Biochemist: The target is the bacterial Thoeris protein ThsB TIR-like domain-containing protein: MGYVARFLPPSSYISSEGPDIVRKVFISYHHANDQWAKDALVTMNFWGDVFEDLSVNSGDIDDEYLTDEEIRVRVRDGYLRQSTVTLVLVGTETRYRKHVDWELFSSMRDSQLNPKSGIILVPLPDTGITHFTAAHGAEEKNAIYPDVTNWTSWNRGEHEDIYPHFSTRMIDNLVCPTAHISVVPWNRIVNSPDNLRREIEYAHADRMTCEYDFSTLMRRRNGPGLRR

The starting nanobody, numbered sequentially along its chain, is: EVQLVESGGGLVQPGGSLTLSCAASGFTVSSYKFAWYRQAPGKKRELVAGITIGGSTFYMDSVKGRFTISRDNAKNSVYLQMNSLRAEDTAVYYCARSEGSSRYDRGFFVSWGQGTLVTVSS

Computed backbone of the complex, before any changes:
């Protein structure tokens, strides 16, 4: 005897009839701390067909005998080359992970063999971050944030205050007017495949016009040394 | 009438193996996505593995390298091969099938079987 039941994920999904093409997305995250968030997106994506997941999963790269440069090149050429959008899940320790910094840097770099990607930053609930941005103009504001009636801008110090868990590279590029990076709340996407699809499409479409800030050198080690 | 019937559960020692089956009736398995979920006592039902219509598979980190989902269109069945079983794999395992969505109900539906109990105990 079987059952027919509605699977009701944490919220209702909105499925729009869009093109058959889904974008190729790399999800960058703190594997030890934030796998729960990656798993939530993978579950939503399995049922909702939002994007093609090109992320590095635990164990995909046997790094025991590889130098840092060898790992970085394998991620860049084996994964990031194929994706057009990089989505960073930002937890409380994410900014201290060298591989997250390398993935973000490599996503921003543009070359013939490795075209640049659009970037989405998603602060996770444990960060306490409540502020968001809409770097893709009125269409994003209206579609994702129809309940928001007032938009303001912030200087660098204000960005640092409202995004205490963001790395210097993330802040550099949020204050950079040509970088077109949205900070998207977890609660606006985790239960809305349509919102996630829209944010991915906005980042994909704008990637060709993004000019990212490279002032900060790539992180050479994990820090502050309390987490690996 | 759509039905999913899980079988193959049982008692097994740590390190052992089991194969779970999900027999489908009332529809053709080749036309749907399938997933295996599990629910341990006192815990939420969690996704374990999935297979797309096109045959691509995915696995949660907790089971990667140990579990394999597959589909046999001739037998109209979906399988979960479980190897290197651990105590934390003890749960009721459910087969889930995708459903269509309507214009006004933009969520998704999943049809469930009744579940099959897997107990991993030394």
């Amino acid at each position: 005897m079987g059952y027919v039941a509605r699977f009701l994920p944490p919220s209702s999904y909105i499925s729009s009839e869009g093109p058959d093409i889904v974008r190729k997305v790399f999800i960058s995250y703190h594997h030890a701390n934030d796998q729960w968030a990656k798993d939530a997106l993978v579950t939503m994506n399995f049922w909702g067909d939002v994007f093609e997941d090109l992320s590095v999963n635990s164990g995909d790269i046997d790094d025991e005998y590889l130098t840092d440069e060898e790992i970085r090149v394998r991620v860049r050429d084996g994964y990031l080359r194929q994706s057009t959008v990089t989505l960073v899940l930002v937890g409380t320790e994410t900014r201290y992970r060298k591989h997250v910094d390398w993935e973000l840097f490599s996503s921003m770099r543009d070359s013939q063999l490795n075209p640049k990607s659009g970037i989405i930053l998603v602060p996770l609930p444990d960060t306490g971050i409540t502020h968001f941005t809409a770097a893709h103009g009125a269409e994003e504001k209206n579609a994702i944030y129809p309940d928001v009636t007032n938009w303001t801008s912030w200087n660098r110090g204000e960005h640092e205050d409202i995004y205490p868990h963001f790395s210097t590279r993330m802040i550099d590029n949020l204050v950079c007017p040509t970088a077109h990076i949205s900070v998207v709340p977890w609660n606006r996407i985790v239960n809305s495949p349509d919102n996630l699809r829209r944010e991915i499409e906005y980042a994909h479409a704008d990637r060709m016009t993004c000019e990212y800030d490279f002032s900060t050198l790539m992180r050479r080690r994990n820090g502050p040394g309390l987490r690996r | 009438e759509v039905q999913l019937v899980e079988s193959g559960g049982g008692l097994v020692q740590p390190g052992g193996s089991l194969t779970l089956s999900c027999a489908a009736s009332g529809f053709t398995v080749s036309s749907y996505k399938f997933a295996w979920y599990r629910q341990a006592p006192g815990k939420k039902r969690e996704l374990v593995a999935g297979i797309t219509i096109g045959g691509s598979t995915f696995y949660m980190d907790s089971v990667k390298g140990r579990f394999t989902i597959s589909r046999d269109n001739a037998k109209n069945s979906v399988y979960l091969q479980m190897n290197s079983l651990r105590a934390e794999d003890t749960a009721v395992y459910y087969c889930a099938r995708s459903e269509g969505s309507s214009r006004y109900d933009r969520g998704f539906f999943v049809s469930w079987g009744q579940g099959t109990l897997v107990t991993v105990s030394s």

Structural biologist: Every structure and outcome here is computed, not measured.

Biochemist: The first nanobody variant combines p.Ala35Leu, p.Ser98Arg and p.Asp105Asn. What happens?

Structural biologist: Ala35 in CDR1 rests against target Phe46 and Trp47. In CDR3, Ser98 meets the same tryptophan, while Asp105 has no steady partner. The variant ranks worse, and no reliable pose emerges. The larger side chains may crowd the target's aromatic pair.

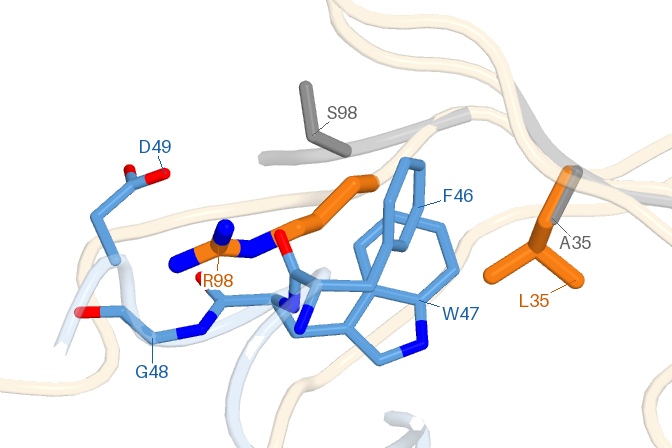
Mutations p.Ser98Arg and p.Ala35Leu are overlaid on the earlier pose near target Phe46 and Trp47, with old side chains gray, new ones orange and target residues blue. In every panel, a dashed line is a polar contact in that particular model; the text follows the consensus of the predictions, so the two can differ.

Biochemist: What about p.Gly50Val with p.Phe108Tyr?

Structural biologist: Gly50 in CDR2 grazes target Phe46, and Phe108 in CDR3 grazes target Trp47. The calculation disfavors the pair. It cannot place the binder confidently, so contacts offer no explanation.

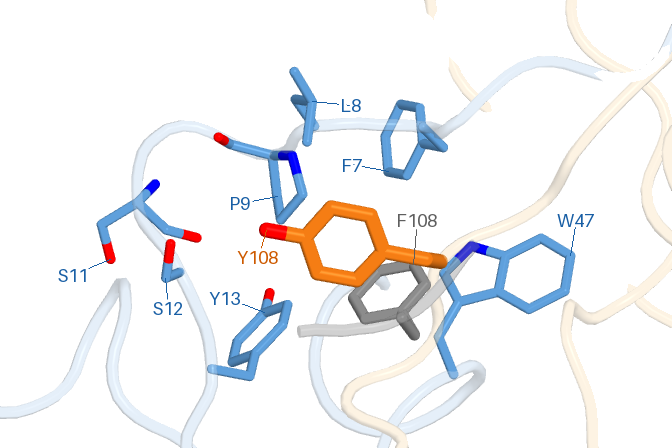
Mutation p.Phe108Tyr is overlaid on the earlier pose near target Phe7, Tyr13 and Trp47.

Biochemist: And p.Phe58Leu alone?

Structural biologist: Phe58 in CDR2 leans on target Val42. The mutation is predicted to be beneficial, and this becomes the working design. Leu58 reaches both Val42 and Phe46, suggesting that a smaller aliphatic group fits this hydrophobic helix surface better. As the pose shifts, binder Leu47 and Trp112 pick up target Phe46 and Tyr3, respectively, and binder Lys64 forms a salt bridge with target Asp60.

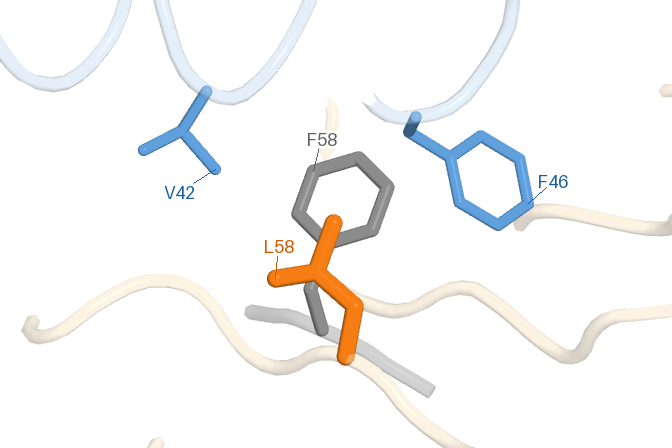
Mutation p.Phe58Leu is shown beside target Val42 and Phe46.

Biochemist: How do p.Lys33Ser and p.Arg103Ser fare?

Structural biologist: Lys33 in CDR1 lies against target Phe46 and Trp47, hydrogen-bonds to their backbone and forms a salt bridge with Asp49. Arg103 in CDR3 hydrogen-bonds to the backbone of target Pro19 and packs and pairs charges with Asp20. The variant ranks far worse, without a dependable pose. Short, uncharged serines probably cannot replace these interactions.

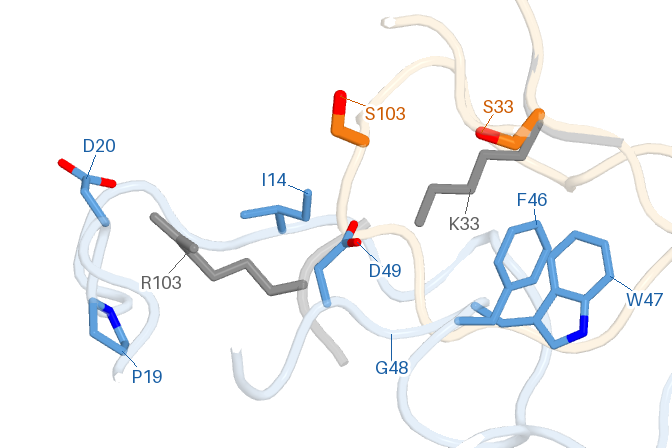
Mutations p.Lys33Ser and p.Arg103Ser are overlaid on the earlier pose near target Asp20, Trp47 and Asp49.

Biochemist: What comes of p.Phe34Met with p.Arg106Ser?

Structural biologist: Phe34 in CDR1 only brushes target Phe46 and Trp47, and Arg106 in CDR3 skims target Pro9, Ile14 and Ser15. The modelled interface improves, and both mutations join the working design. Met34 lightly touches target Phe46, and Ser106 target Pro193. The pose shifts, and binder Leu47, Arg103 and Trp112 lose their packing against target Phe46, Asp20 and Tyr3, respectively. These contacts do not explain the gain.

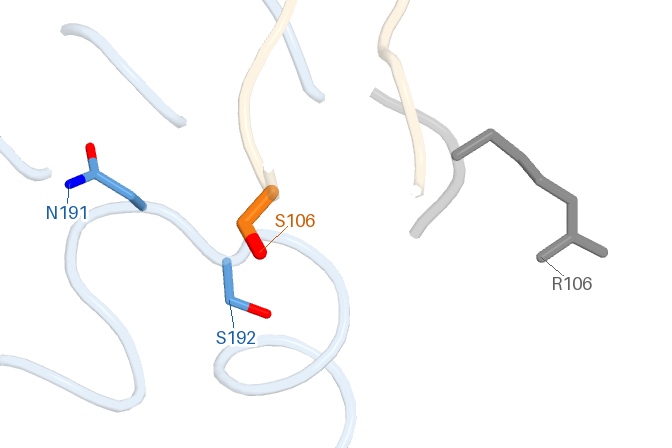
Mutation p.Arg106Ser is shown near target Asn191 and Ser192, with the old binder overlaid on the new pose.

Biochemist: Next, p.Leu58Val, p.Arg97His and p.Val110Leu?

Structural biologist: Leu58 contacts target Val42 and Phe46. In CDR3, Arg97 grazes target Trp47 and Val110 sits against it. This variant ranks better and becomes the working design. In a shifted pose, Val58 keeps Phe46, His97 stays marginal and Leu110 meets Trp47, which binder Ala96 no longer packs against. The longer leucine may cover the indole ring better, but no mutation is isolated.

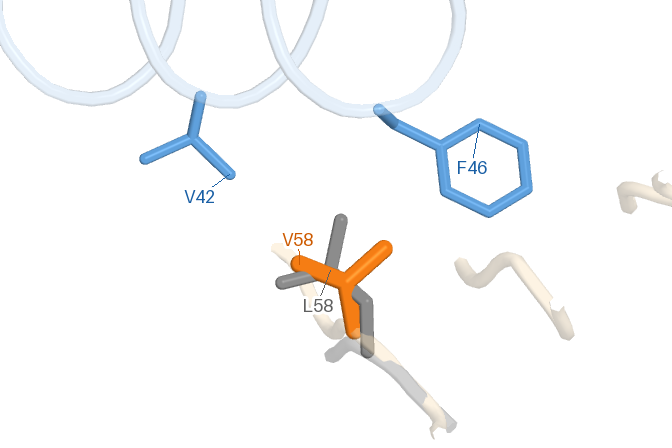
Mutation p.Leu58Val is shown beside target Val42 and Phe46.

Biochemist: What does p.Phe108Leu do?

Structural biologist: Phe108 now rests on target Trp47. The mutation is predicted to be neutral and is not kept. Leu108 preserves that contact, and a shift brings binder Arg103 against target Asp20. An aromatic ring seems unnecessary here.

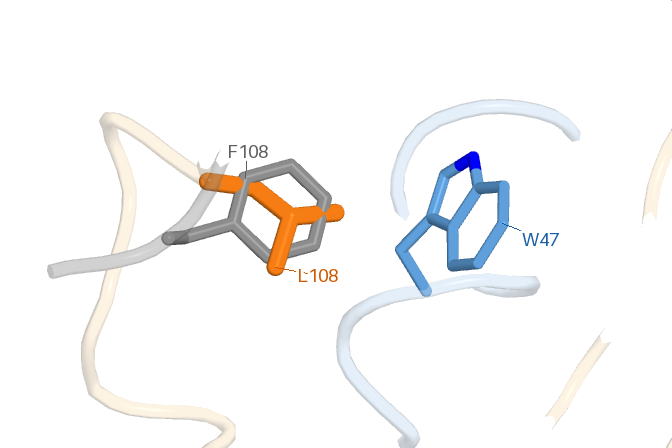
Mutation p.Phe108Leu is shown beside target Trp47.

Biochemist: How about p.Lys33Tyr, p.Ser98Met and p.Leu110Ile?

Structural biologist: All three original residues contact target Trp47, with Lys33 also holding Phe46 and Asp49. The modelled interface deteriorates sharply. The binder sits differently: Tyr33 hydrogen-bonds to target Gln35 and Asp39 and touches Val42, Met98 meets target Phe46, and Ile110 has no steady partner. Losing the lysine's network plausibly releases the original pose.

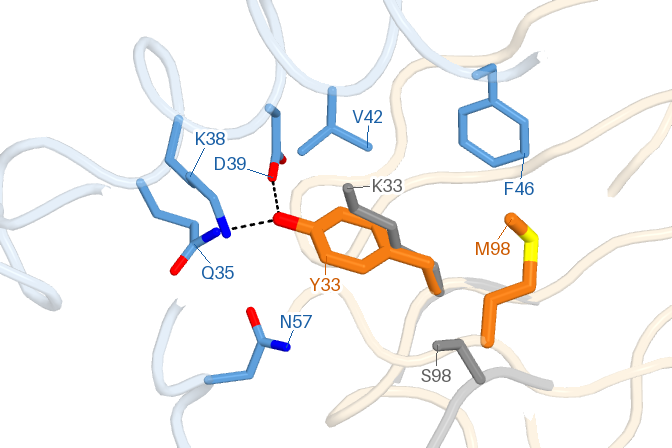
Mutations p.Lys33Tyr and p.Ser98Met are shown near target Gln35, Asp39 and Phe46, with the old binder overlaid on the new pose.

Biochemist: And p.Val58Gln, p.Arg103Asn and p.Asp105Thr?

Structural biologist: Val58 contacts target Phe46, Arg103 has no stable contact, and Asp105 lies against target Pro193. This combination ranks worse. Gln58 still meets Phe46, Asn103 stays free and Thr105 only skims Pro193. With the shifted pose, binder Leu47 gains target Phe46 while binder Met60 loses target Val42. A polar amide may suit that hydrophobic patch poorly, though the looser proline contact could also matter.

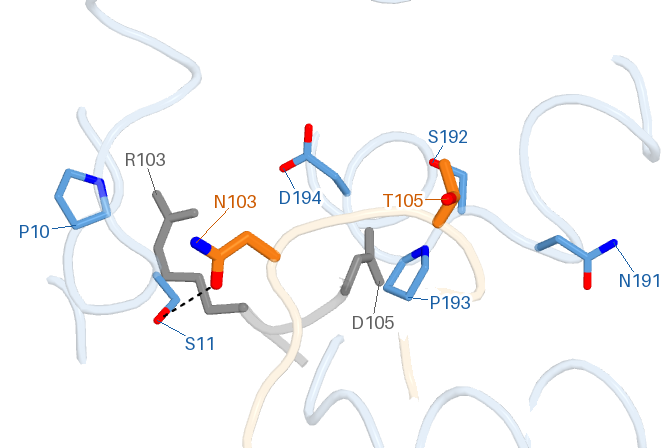
Mutations p.Arg103Asn and p.Asp105Thr are shown near target Pro10, Pro193 and Asp194.

Biochemist: What happens with p.Ala35Leu, p.Gly50Leu and p.Thr52Arg?

Structural biologist: Ala35 sits against target Trp47, while Gly50 and Thr52 in CDR2 brush target Phe46. The calculation strongly disfavors this variant and finds no convincing pose. Crowding is a likely cause, consistent with the earlier variants enlarging binder positions 35 and 50.

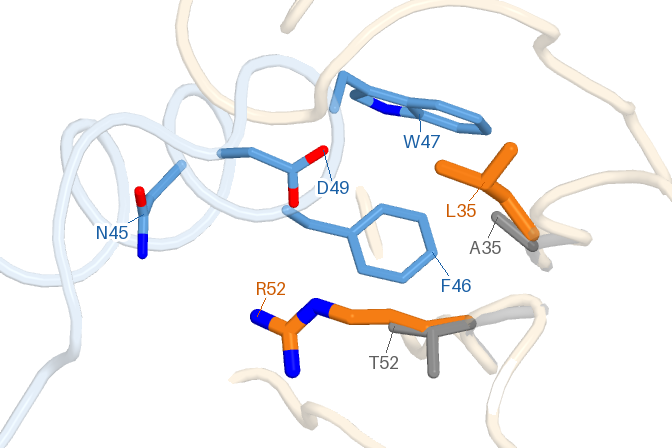
Mutations p.Thr52Arg and p.Ala35Leu are overlaid on the earlier pose near target Phe46 and Trp47.

Biochemist: What of p.Lys33Ile with p.Leu110Val?

Structural biologist: Lys33 engages target Phe46, Trp47 and Asp49, and Leu110 adjoins that tryptophan. The pair ranks far worse, leaving the pose uncertain. Isoleucine's side chain can form neither hydrogen bonds nor a salt bridge, which probably contributes.

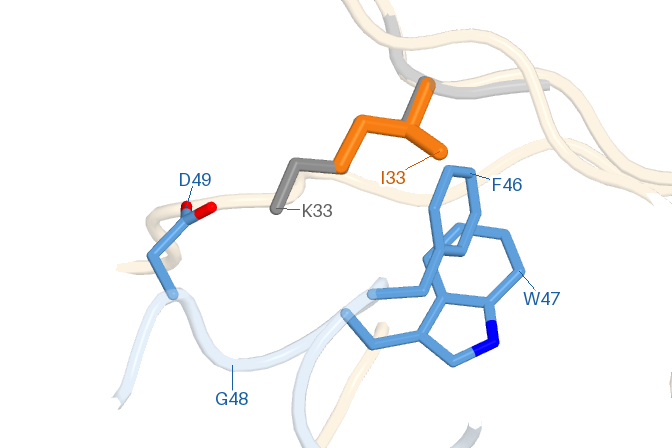
Mutation p.Lys33Ile is overlaid on the earlier pose near target Phe46, Trp47 and Asp49.

Biochemist: And p.Lys33Tyr with p.Leu110Phe?

Structural biologist: The same contacts around target Trp47 are at stake. The variant is predicted to be strongly deleterious. In a different pose, Tyr33 again engages target Gln35, Asp39 and Val42, while Phe110 merely grazes target Ala5. The tyrosine's hydrogen bonds apparently do not compensate for what is lost.

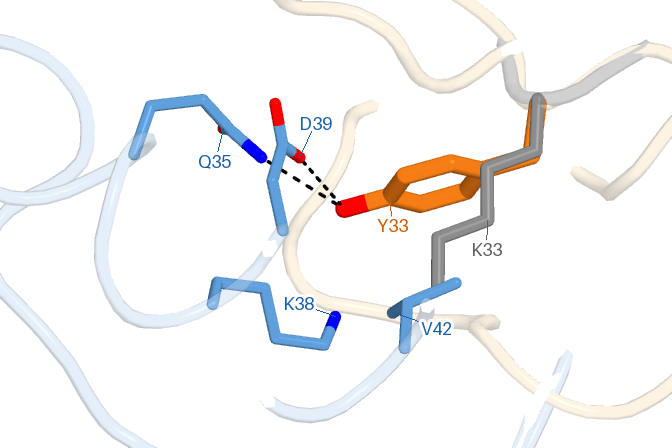
Mutation p.Lys33Tyr is shown near target Gln35, Asp39 and Val42, with the old binder overlaid on the new pose.

Biochemist: How do p.Ile51Val, p.Ser102Asn and p.Phe108Ile compare?

Structural biologist: Ile51 in CDR2 skims target Phe46, Ser102 in CDR3 skims target Trp47, Gly48 and Asp49, and Phe108 rests on that tryptophan. The ranking is about the same, so the working design stands. Val51 remains peripheral, Asn102 has no steady contact and Ile108 keeps Trp47. A shift adds a salt bridge from binder Lys64 to target Asp60 and a hydrogen bond from binder Arg103 to target Pro19's backbone. Position 108 again seems to tolerate an aliphatic group.

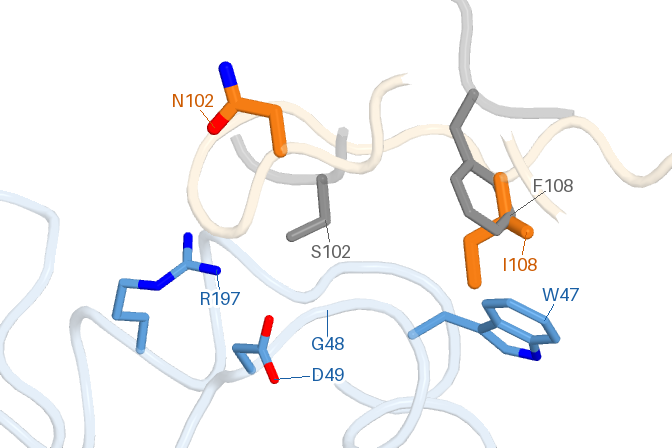
Mutations p.Phe108Ile and p.Ser102Asn are shown near target Trp47, Gly48 and Asp49.

Biochemist: What about p.His97Arg, p.Asp105Tyr and p.Leu110Val?

Structural biologist: His97 brushes target Trp47, Leu110 lies against it, and Asp105 meets target Pro193. The variant is heavily disfavored and cannot be placed reliably. Arg97 and Val110 both occur in earlier working designs, so the bulky tyrosine is a suspect, although the reversions may contribute.

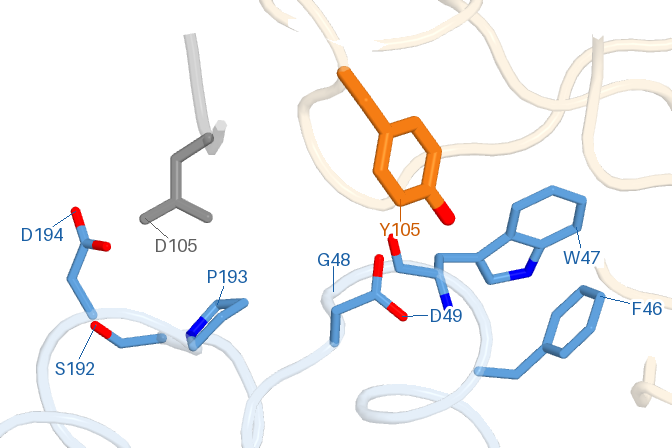
Mutation p.Asp105Tyr is overlaid on the earlier pose near target Trp47, Pro193 and Asp194.

Biochemist: And p.Arg103Gly by itself?

Structural biologist: Arg103 has no steady partner in the working design. The mutation is predicted to be neutral and is not carried forward. The pose shifts, and Gly103 makes a backbone-to-backbone hydrogen bond with target Trp47. Added loop flexibility might offset that bond.

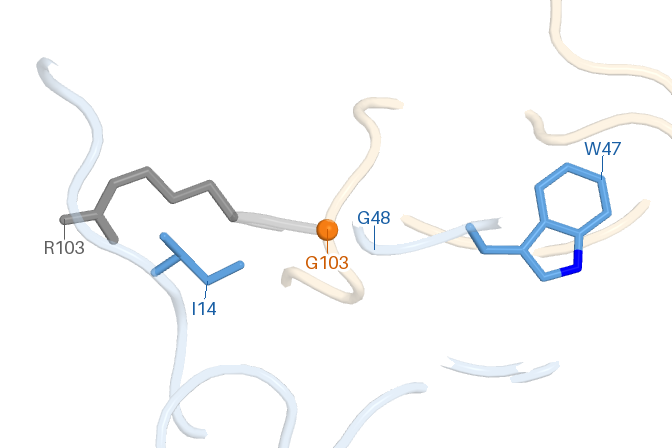
Mutation p.Arg103Gly is shown near target Ile14, Trp47 and Gly48, with the old binder overlaid on the new pose.

Biochemist: What does p.Lys33Leu do alone?

Structural biologist: Lys33 has its packing and backbone hydrogen bonds at target Phe46 and Trp47, plus the Asp49 salt bridge. The variant ranks far worse, with no trustworthy pose. This isolates position 33 and suggests that hydrophobic bulk cannot replace the lysine's reach and charged tip.

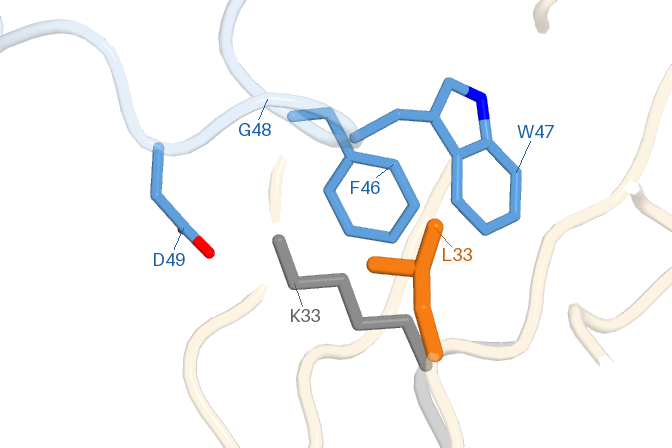
Mutation p.Lys33Leu is overlaid on the earlier pose near target Phe46, Trp47 and Asp49.

Biochemist: Which design ranks best overall?

Structural biologist: The one carrying p.Phe34Met, p.Phe58Val, p.Arg97His, p.Arg106Ser and p.Val110Leu. It ranks far better than the start, with a confidently predicted interface: EVQLVESGGGLVQPGGSLTLSCAASGFTVSSYKMAWYRQAPGKKRELVAGITIGGSTVYMDSVKGRFTISRDNAKNSVYLQMNSLRAEDTAVYYCAHSEGSSRYDSGFFLSWGQGTLVTVSS

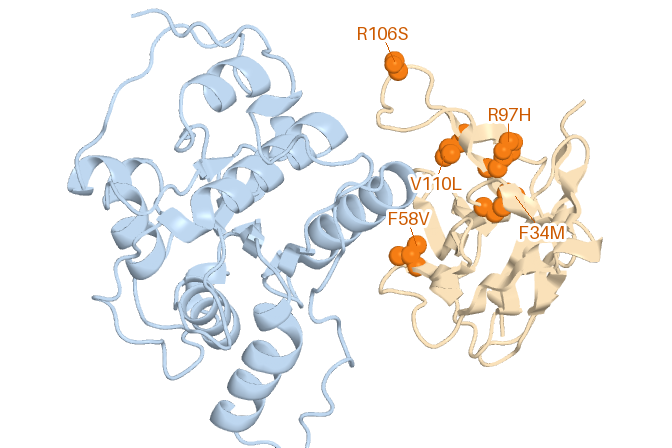
The whole complex shows the target in pale blue, the binder in pale orange and side chains differing from the start as orange spheres.

Biochemist: So what does this target want from a binder?

Structural biologist: The predictions favor a close fit around target Phe46 and Trp47, anchored by binder Lys33, which packs against both, hydrogen-bonds to their backbone and pairs with target Asp49. Around the tryptophan, they favor a binder with small Ala35 and Ser98, hydrogen-bonding Tyr37, Leu110, and a hydrophobic residue at 108, where phenylalanine, leucine and isoleucine fare similarly.

A modest aliphatic side chain at binder position 58 suits target Phe46. Framework Leu47, Met60 and Asp61 cover the target helix from Gln35 to Thr43, while binder Asp105 meets target Pro193.

The calculation disfavors replacing Lys33. It also disfavors variants with added bulk at binder positions 35, 50, 52, 98 or 105, or glutamine at 58, although that evidence comes only from combined mutations.